# Reading the interface between a minibinder and PurS

Our starting design is a 73-residue minibinder that lays two helices against PurS, a subunit of phosphoribosylformylglycinamidine synthase, here from Verrucomicrobiota.

Target sequence: MKVKVVVMPKAAVLDPQGNAVRDAMRHLGMPEVRSVRIGKYMEIEVDGENGELESRLHGLCRDLLSNPVIEDYELQKAEVPSTPAFGVADKEQKSEVRSHKSEDRGQRSQVR

Starting binder: SNNMSLEERIAMYREQLAAIEDSFRKLDRFARAPIPSSEAKAGLLAFIAWQKGQYLEIYNAIRKDLDELLAQQ

The binder's first helix runs along the target loop containing Asn67, Val69 and Ile70, and on to the target helix bearing Asp63 and Leu64. Its second helix also meets this region and reaches across to the target's Lys40, Pro16 and Leu14. All structures and binding effects here are predicted, not measured. Each mutant is made from the best design so far, the parent, and compared with it.

## 1. A19K and Y55F

Binder Ala19, in the first helix, touches target Val69 and makes a backbone hydrogen bond to Asn67. Binder Tyr55, in the second, rests on target Ile70 and hydrogen-bonds to Glu71 and the Asn67 backbone. Does this mutant retain, exceed or fall short of the parent's predicted binding?

It falls far short. No reliable pose emerges, so there are no new contacts to interpret. Losing the tyrosine hydroxyl and crowding the loop with lysine are both plausible causes.

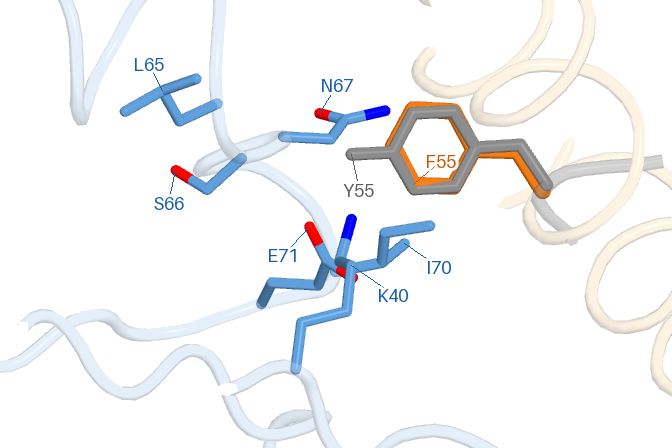
Y55F near target Asn67, Ile70 and Glu71, with the old side chain gray, the new one orange and target residues blue. Only one of the repeated predictions is pictured each time, with dashes for its possible hydrogen bonds; the text counts only contacts that most of the models share.

## 2. E15Y

Glu15, in the binder's first helix, has no lasting contact with the target. Does E15Y enhance binding?

Yes, predicted binding improves, and this mutant becomes the parent. Tyr15 lies against target Val69, and binder Ser23 now hydrogen-bonds to target Asn67. Covering the nonpolar valine may help, as may removing a negative charge.

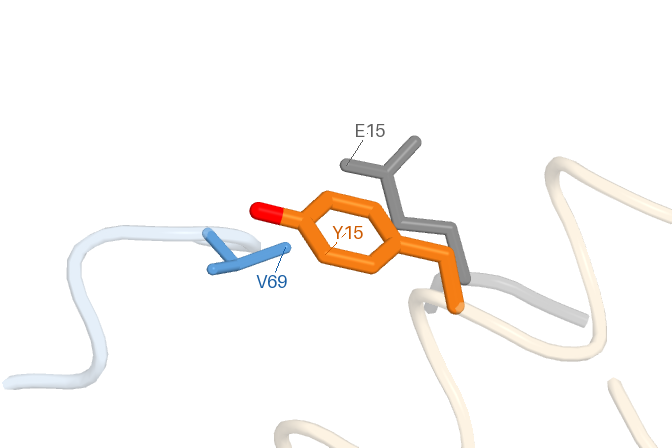
E15Y beside target Val69.

## 3. Y55L

Binder Tyr55 keeps both hydrogen bonds in this parent and nestles against target Asn67, Ile70 and Glu71. True or false: Y55L makes a weaker binder?

True, it is predicted to be far weaker. Leu55 retains only the contact with target Ile70. Leucine supplies a nonpolar surface, but this site probably also calls for tyrosine's reach and polar tip.

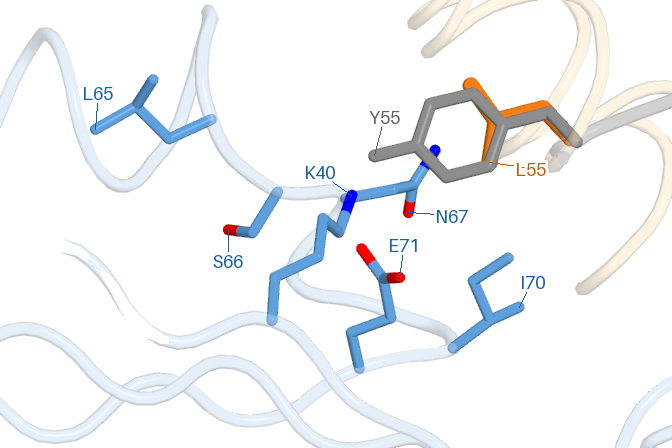
Y55L with target Asn67, Ile70 and Glu71.

## 4. Y13G and I20L

In the binder's first helix, Tyr13 touches target Leu14 and Ile20 touches target Ile70. Might this mutant be expected to bind more poorly?

Yes, much poorer binding is expected. Gly13 loses hold of the target, while Leu20 still meets Ile70. Glycine removes a large side chain and may loosen the helix, but the altered branching at position 20 could also contribute.

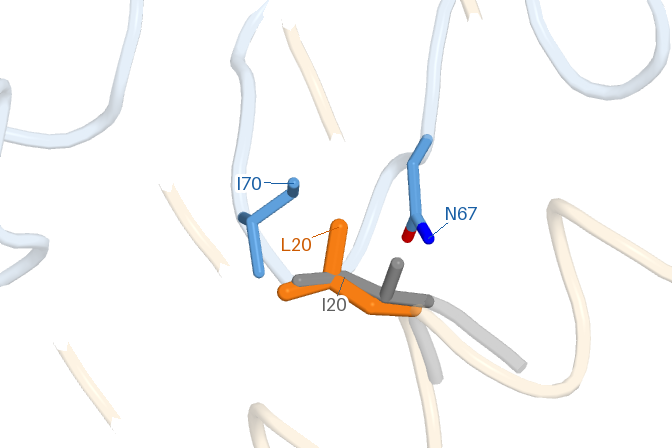
I20L beside target Asn67 and Ile70.

## 5. Y55N

Asparagine now replaces binder Tyr55, which bridges the target's Asn67 backbone and Glu71. Does predicted binding hold level with the parent's, rise above it or fall below?

It falls far below. Asn55 only grazes target Ile70 and makes neither hydrogen bond. Being polar is apparently insufficient when the side chain is too short to reach its partners.

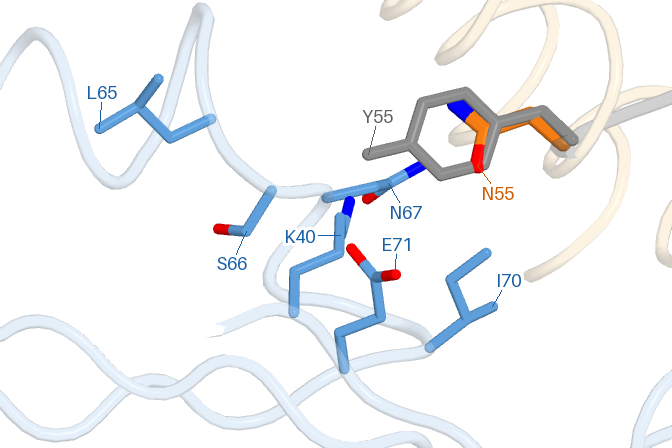
Y55N with target Asn67, Ile70 and Glu71.

## 6. F47I and D65T

Along the binder's second helix, Phe47 covers target Leu64 and Leu65, and Asp65 leans on target Leu14. Does this pair of mutations enhance binding?

No, it sharply reduces predicted binding. Ile47 just brushes target Leu65, and Thr65 scarcely meets target Leu14, which also loses contact with binder Ile62. Uncovering the two neighbouring leucines is a likely cost, though we cannot separate the mutations.

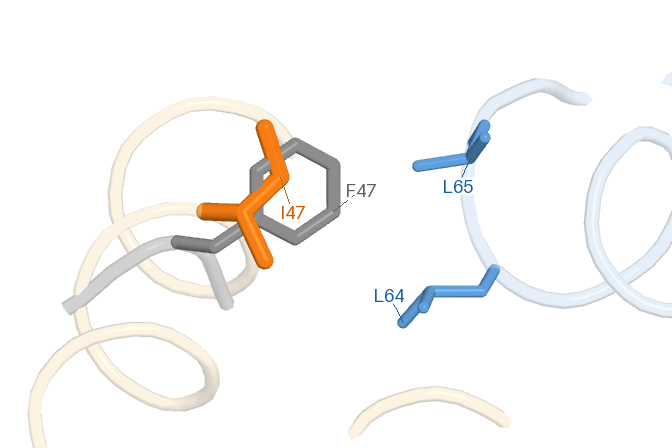
F47I beside target Leu64 and Leu65.

## 7. A19S

Binder Ala19 sits against target Val69, with a backbone hydrogen bond to Asn67. True or false: A19S weakens binding?

False, the design is predicted to bind more strongly. Ser19 keeps both contacts and adds another hydrogen bond to target Asn67. Its hydroxyl seems to supply a polar partner with little extra bulk. The parent now carries E15Y and A19S.

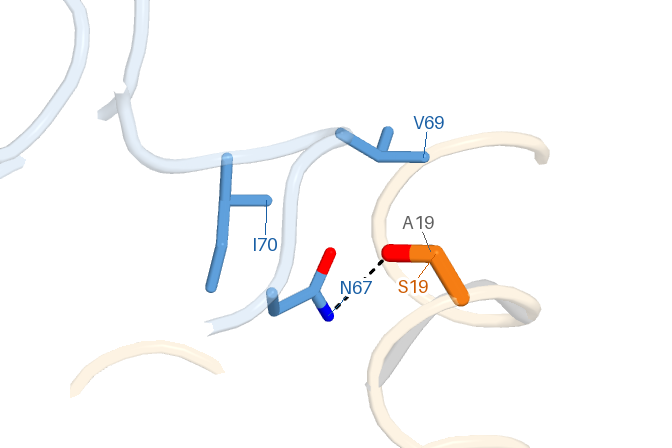
A19S with target Asn67, Val69 and Ile70.

## 8. E57G

Glu57, in the binder's second helix, only skims target Pro16 and Gln17 in this parent. Might E57G be expected to bind more poorly?

No, binding should be similar, and the parent stays. Gly57 keeps a faint contact with target Pro16. The glutamate was probably contributing little, and the helix appears to tolerate glycine here.

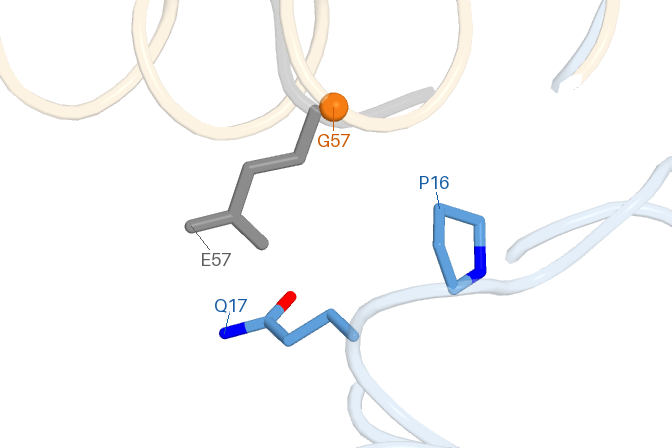
E57G near target Pro16 and Gln17.

## 9. L27S and F47M

Binder Leu27, in the first helix, touches target Leu64, while binder Phe47 spans Leu64 and Leu65. Does this mutant match, exceed or fall short of the parent's predicted binding?

It falls short. Ser27 makes no stable contact, Met47 reaches only target Leu64, and binder Gln51 loses its hydrogen bond to target Lys40. Together, the mutations probably thin the nonpolar cover over the leucines.

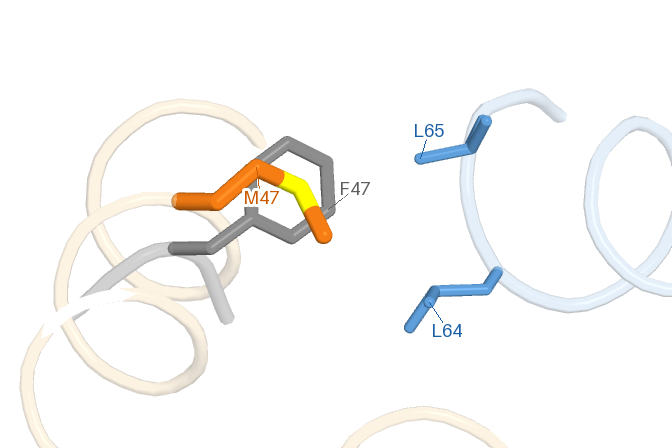
F47M beside target Leu64 and Leu65.

## 10. L44E and I62V

In the binder's second helix, Leu44 rests on target Leu64, and Ile62 lightly brushes target Leu14. Does this mutant enhance binding?

No, computed binding declines. Val62 settles against target Leu14, but Glu44 finds no lasting partner, and binder Phe30 loses target Leu60. Placing a charge beside a nonpolar patch is the likelier culprit, although it is not tested alone.

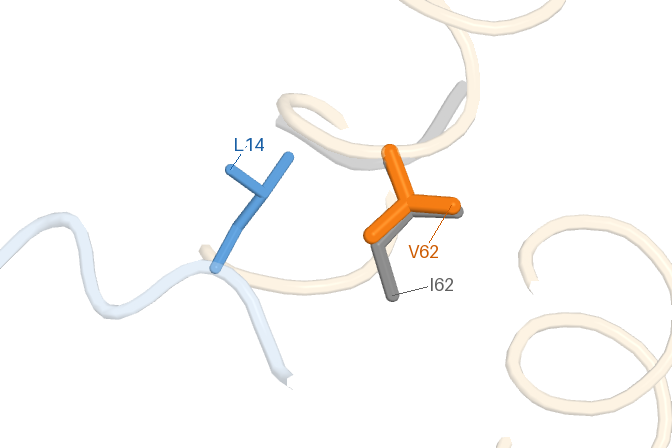
I62V beside target Leu14.

## 11. A61L

Ala61, in the binder's second helix, fits against target Leu14 and Pro16. True or false: A61L makes a weaker binder?

True, predicted binding weakens. Leu61 touches only Pro16, and binder Asp65 also loses target Leu14. The larger side chain may hold this end of the helix away from a surface that alanine lets it approach.

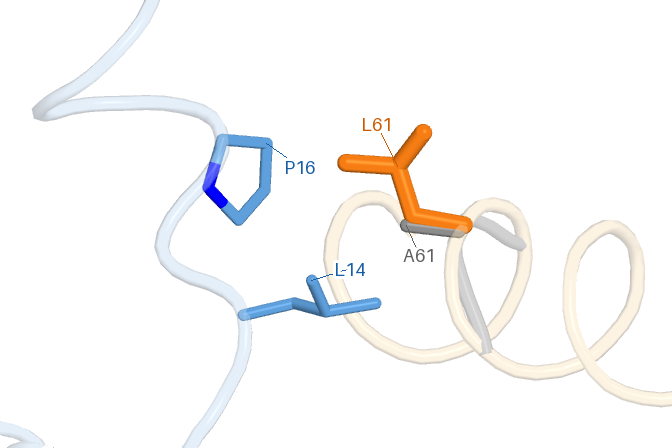
A61L near target Leu14 and Pro16, with the old binder superimposed on the new pose.

## 12. L44F and Y55K

Binder Leu44 contacts target Leu64, and binder Tyr55 engages target Asn67, Ile70 and Glu71. Might we expect poorer binding from this mutant?

Yes, poorer binding is expected. Phe44 keeps the Leu64 contact. Lys55 forms a salt bridge with target Glu71 but sits near the positive charge of target Lys40. Repulsion and the loss of tyrosine's contacts plausibly outweigh the new pairing.

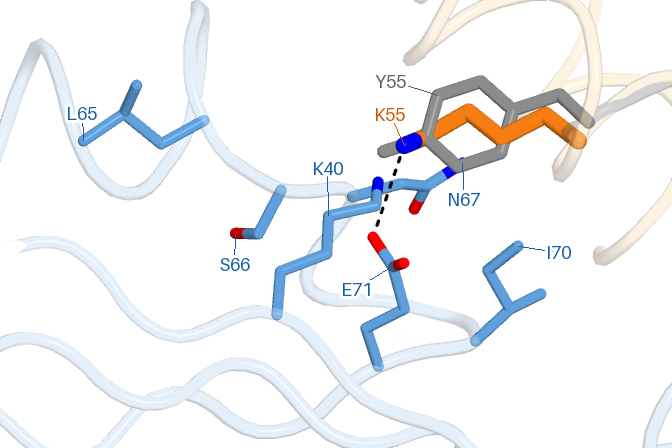
Y55K with target Lys40, Asn67, Ile70 and Glu71.

## 13. S19M

Binder Ser19 makes two hydrogen bonds to target Asn67 and touches Val69. Does S19M retain the parent's predicted binding, exceed it or fall short?

It falls short by a wide margin. Met19 still touches Val69, but both hydrogen bonds vanish, and binder Gln16 loses target Ile70. That even the backbone bond goes suggests the extra bulk pushes helix and loop apart.

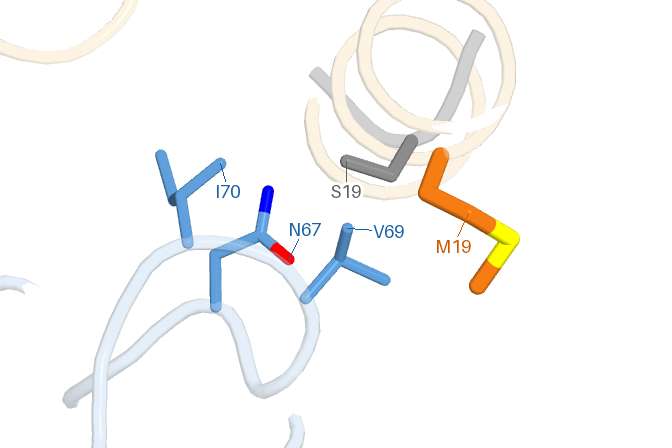
S19M with target Asn67, Val69 and Ile70.

## 14. L44F and Q54N

On the binder's second helix, Leu44 meets target Leu64 and Gln54 hydrogen-bonds to target Gln17. Do these mutations enhance binding?

Yes, predicted binding improves, and both pass into the parent. Phe44 lies on Leu64, while Asn54 hardly reaches Gln17. The contacts do not explain the gain. A broader ring may cover the leucine better, but neither mutation can take sole credit.

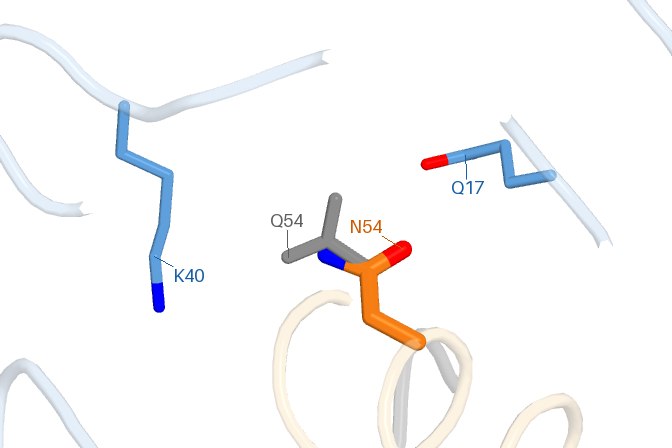
Q54N near target Gln17 and Lys40.

## 15. Y15F and Y55S

Binder Tyr15 covers target Val69, and binder Tyr55 links the target's Asn67 backbone to Glu71. True or false: replacing both tyrosines weakens binding?

True, and the predicted loss is large. Phe15 still covers Val69, whereas Ser55 has just a glancing contact with target Ile70. Position 55 is the likelier cause, since serine's hydroxyl sits too close to the backbone to stand in for tyrosine's.

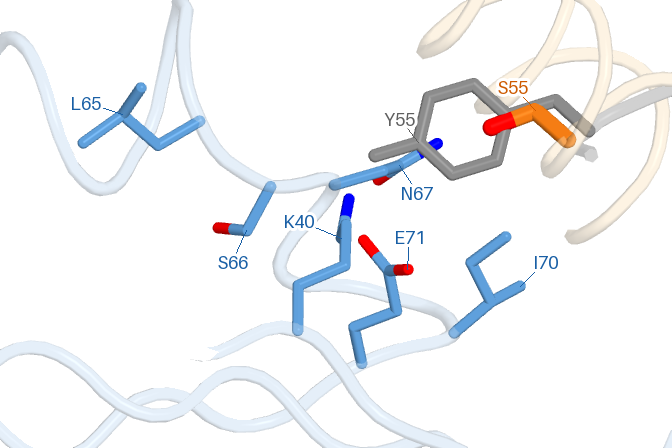
Y55S with target Asn67, Ile70 and Glu71.

## 16. Y15K

Here lysine replaces binder Tyr15, whose side chain rests on target Val69. Might this mutant bind more poorly?

No, it is expected to bind similarly, and the parent keeps tyrosine. Lys15 also lies against Val69, presumably through its hydrocarbon stem. An aromatic ring therefore seems unnecessary at this position.

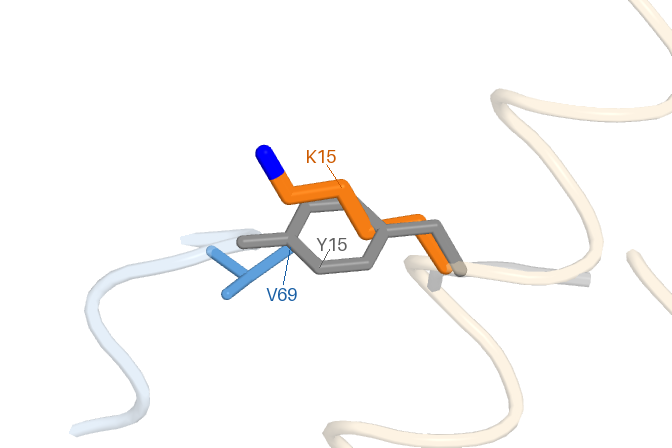
Y15K beside target Val69.

## 17. Q16E and S19G

Binder Gln16 touches target Ile70, and one turn along, Ser19 engages target Asn67 and Val69. Does this mutant equal, surpass or trail the parent in predicted binding?

It trails the parent. Glu16 still meets Ile70, but Gly19 keeps only the backbone hydrogen bond to Asn67. Losing serine's side chain probably matters, though the added negative charge may share the blame.

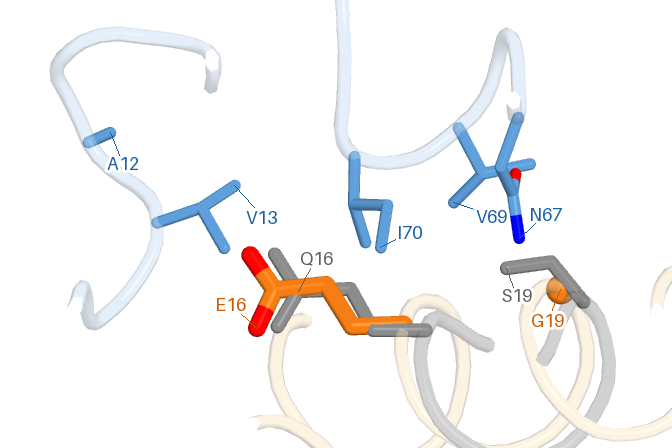
S19G and Q16E with target Ala12, Val13, Asn67, Val69 and Ile70.

## 18. D65N

Binder Asp65 lies against target Leu14. Does D65N enhance binding?

No, predicted binding is essentially unaltered, so the parent stands. Asn65 keeps the contact, although binder Tyr13 loses its own with Leu14. The two side chains are alike in shape, and the charge appears to matter little.

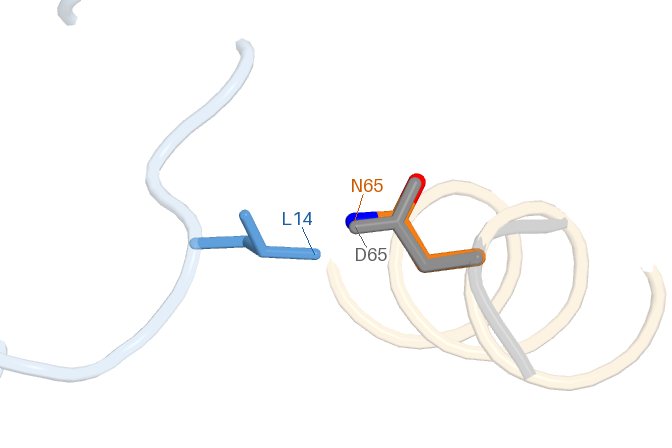
D65N beside target Leu14.

## 19. N54S

Binder Asn54 makes only marginal contact with target Gln17. True or false: N54S makes a weaker binder?

False, predicted binding barely shifts, and the parent keeps asparagine. Ser54 touches Gln17 just as lightly, suggesting that neither short side chain contributes much directly.

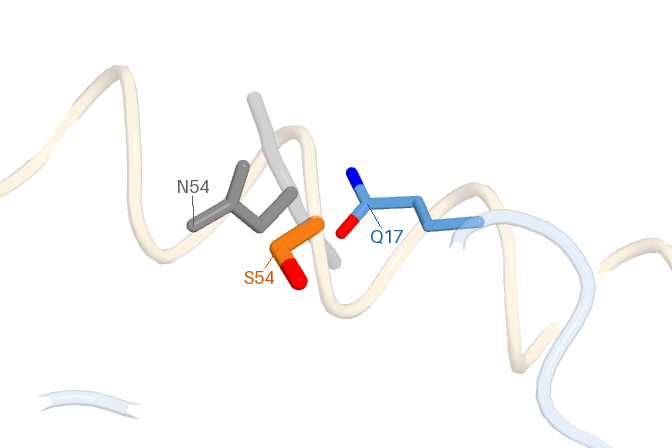
N54S near target Gln17.

## What this target wants from a binder

The best design overall is mutant 14, which carries E15Y, A19S, L44F and Q54N. It is predicted to bind far better than the starting design, and its interface is modelled with confidence.

Final binder: SNNMSLEERIAMYRYQLASIEDSFRKLDRFARAPIPSSEAKAGFLAFIAWQKGNYLEIYNAIRKDLDELLAQQ

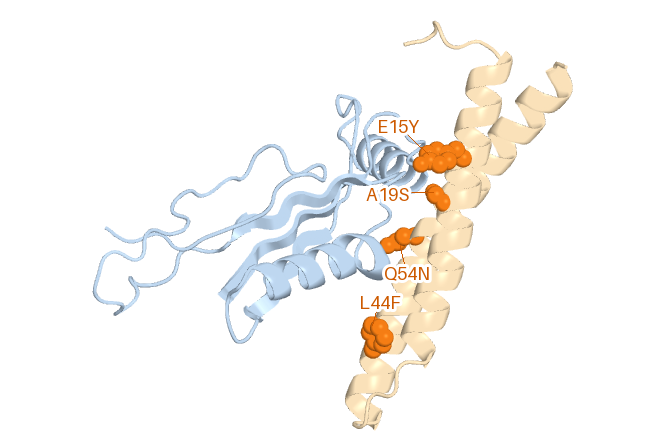
The final complex, with the target pale blue, the binder pale orange and side chains that differ from the start as orange spheres.

At the target's Asn67 loop, the predictions favor hydrogen bonds from side chains of closely matched length. Binder position 55 calls for tyrosine, which rests on target Ile70 while reaching Glu71 and the Asn67 backbone. Every mutant lacking it fares worse. Binder position 19 suits a small polar residue, with serine ahead of alanine and methionine far behind. Nearby, binder Ser23 bonds to Asn67, Gln16 and Ile20 cover target Ile70, and either tyrosine or lysine at position 15 covers target Val69.

Around target Leu64 and Leu65, the predictions favor broad nonpolar side chains, supplied by binder Phe30, Phe44 and Phe47, although the evidence for the latter two comes from paired mutations. Binder Gln51, never varied, adds hydrogen bonds to the backbone there and to target Lys40. Against target Leu14 and Pro16, alanine is preferred to leucine at binder position 61. Binder positions 54, 57 and 65 each tolerate the single substitution tried.

The predictions argue against bulk at binder positions 19 and 61, against replacing Tyr55, and, more tentatively, against shrinking or charging the side chains that cover the target's leucines.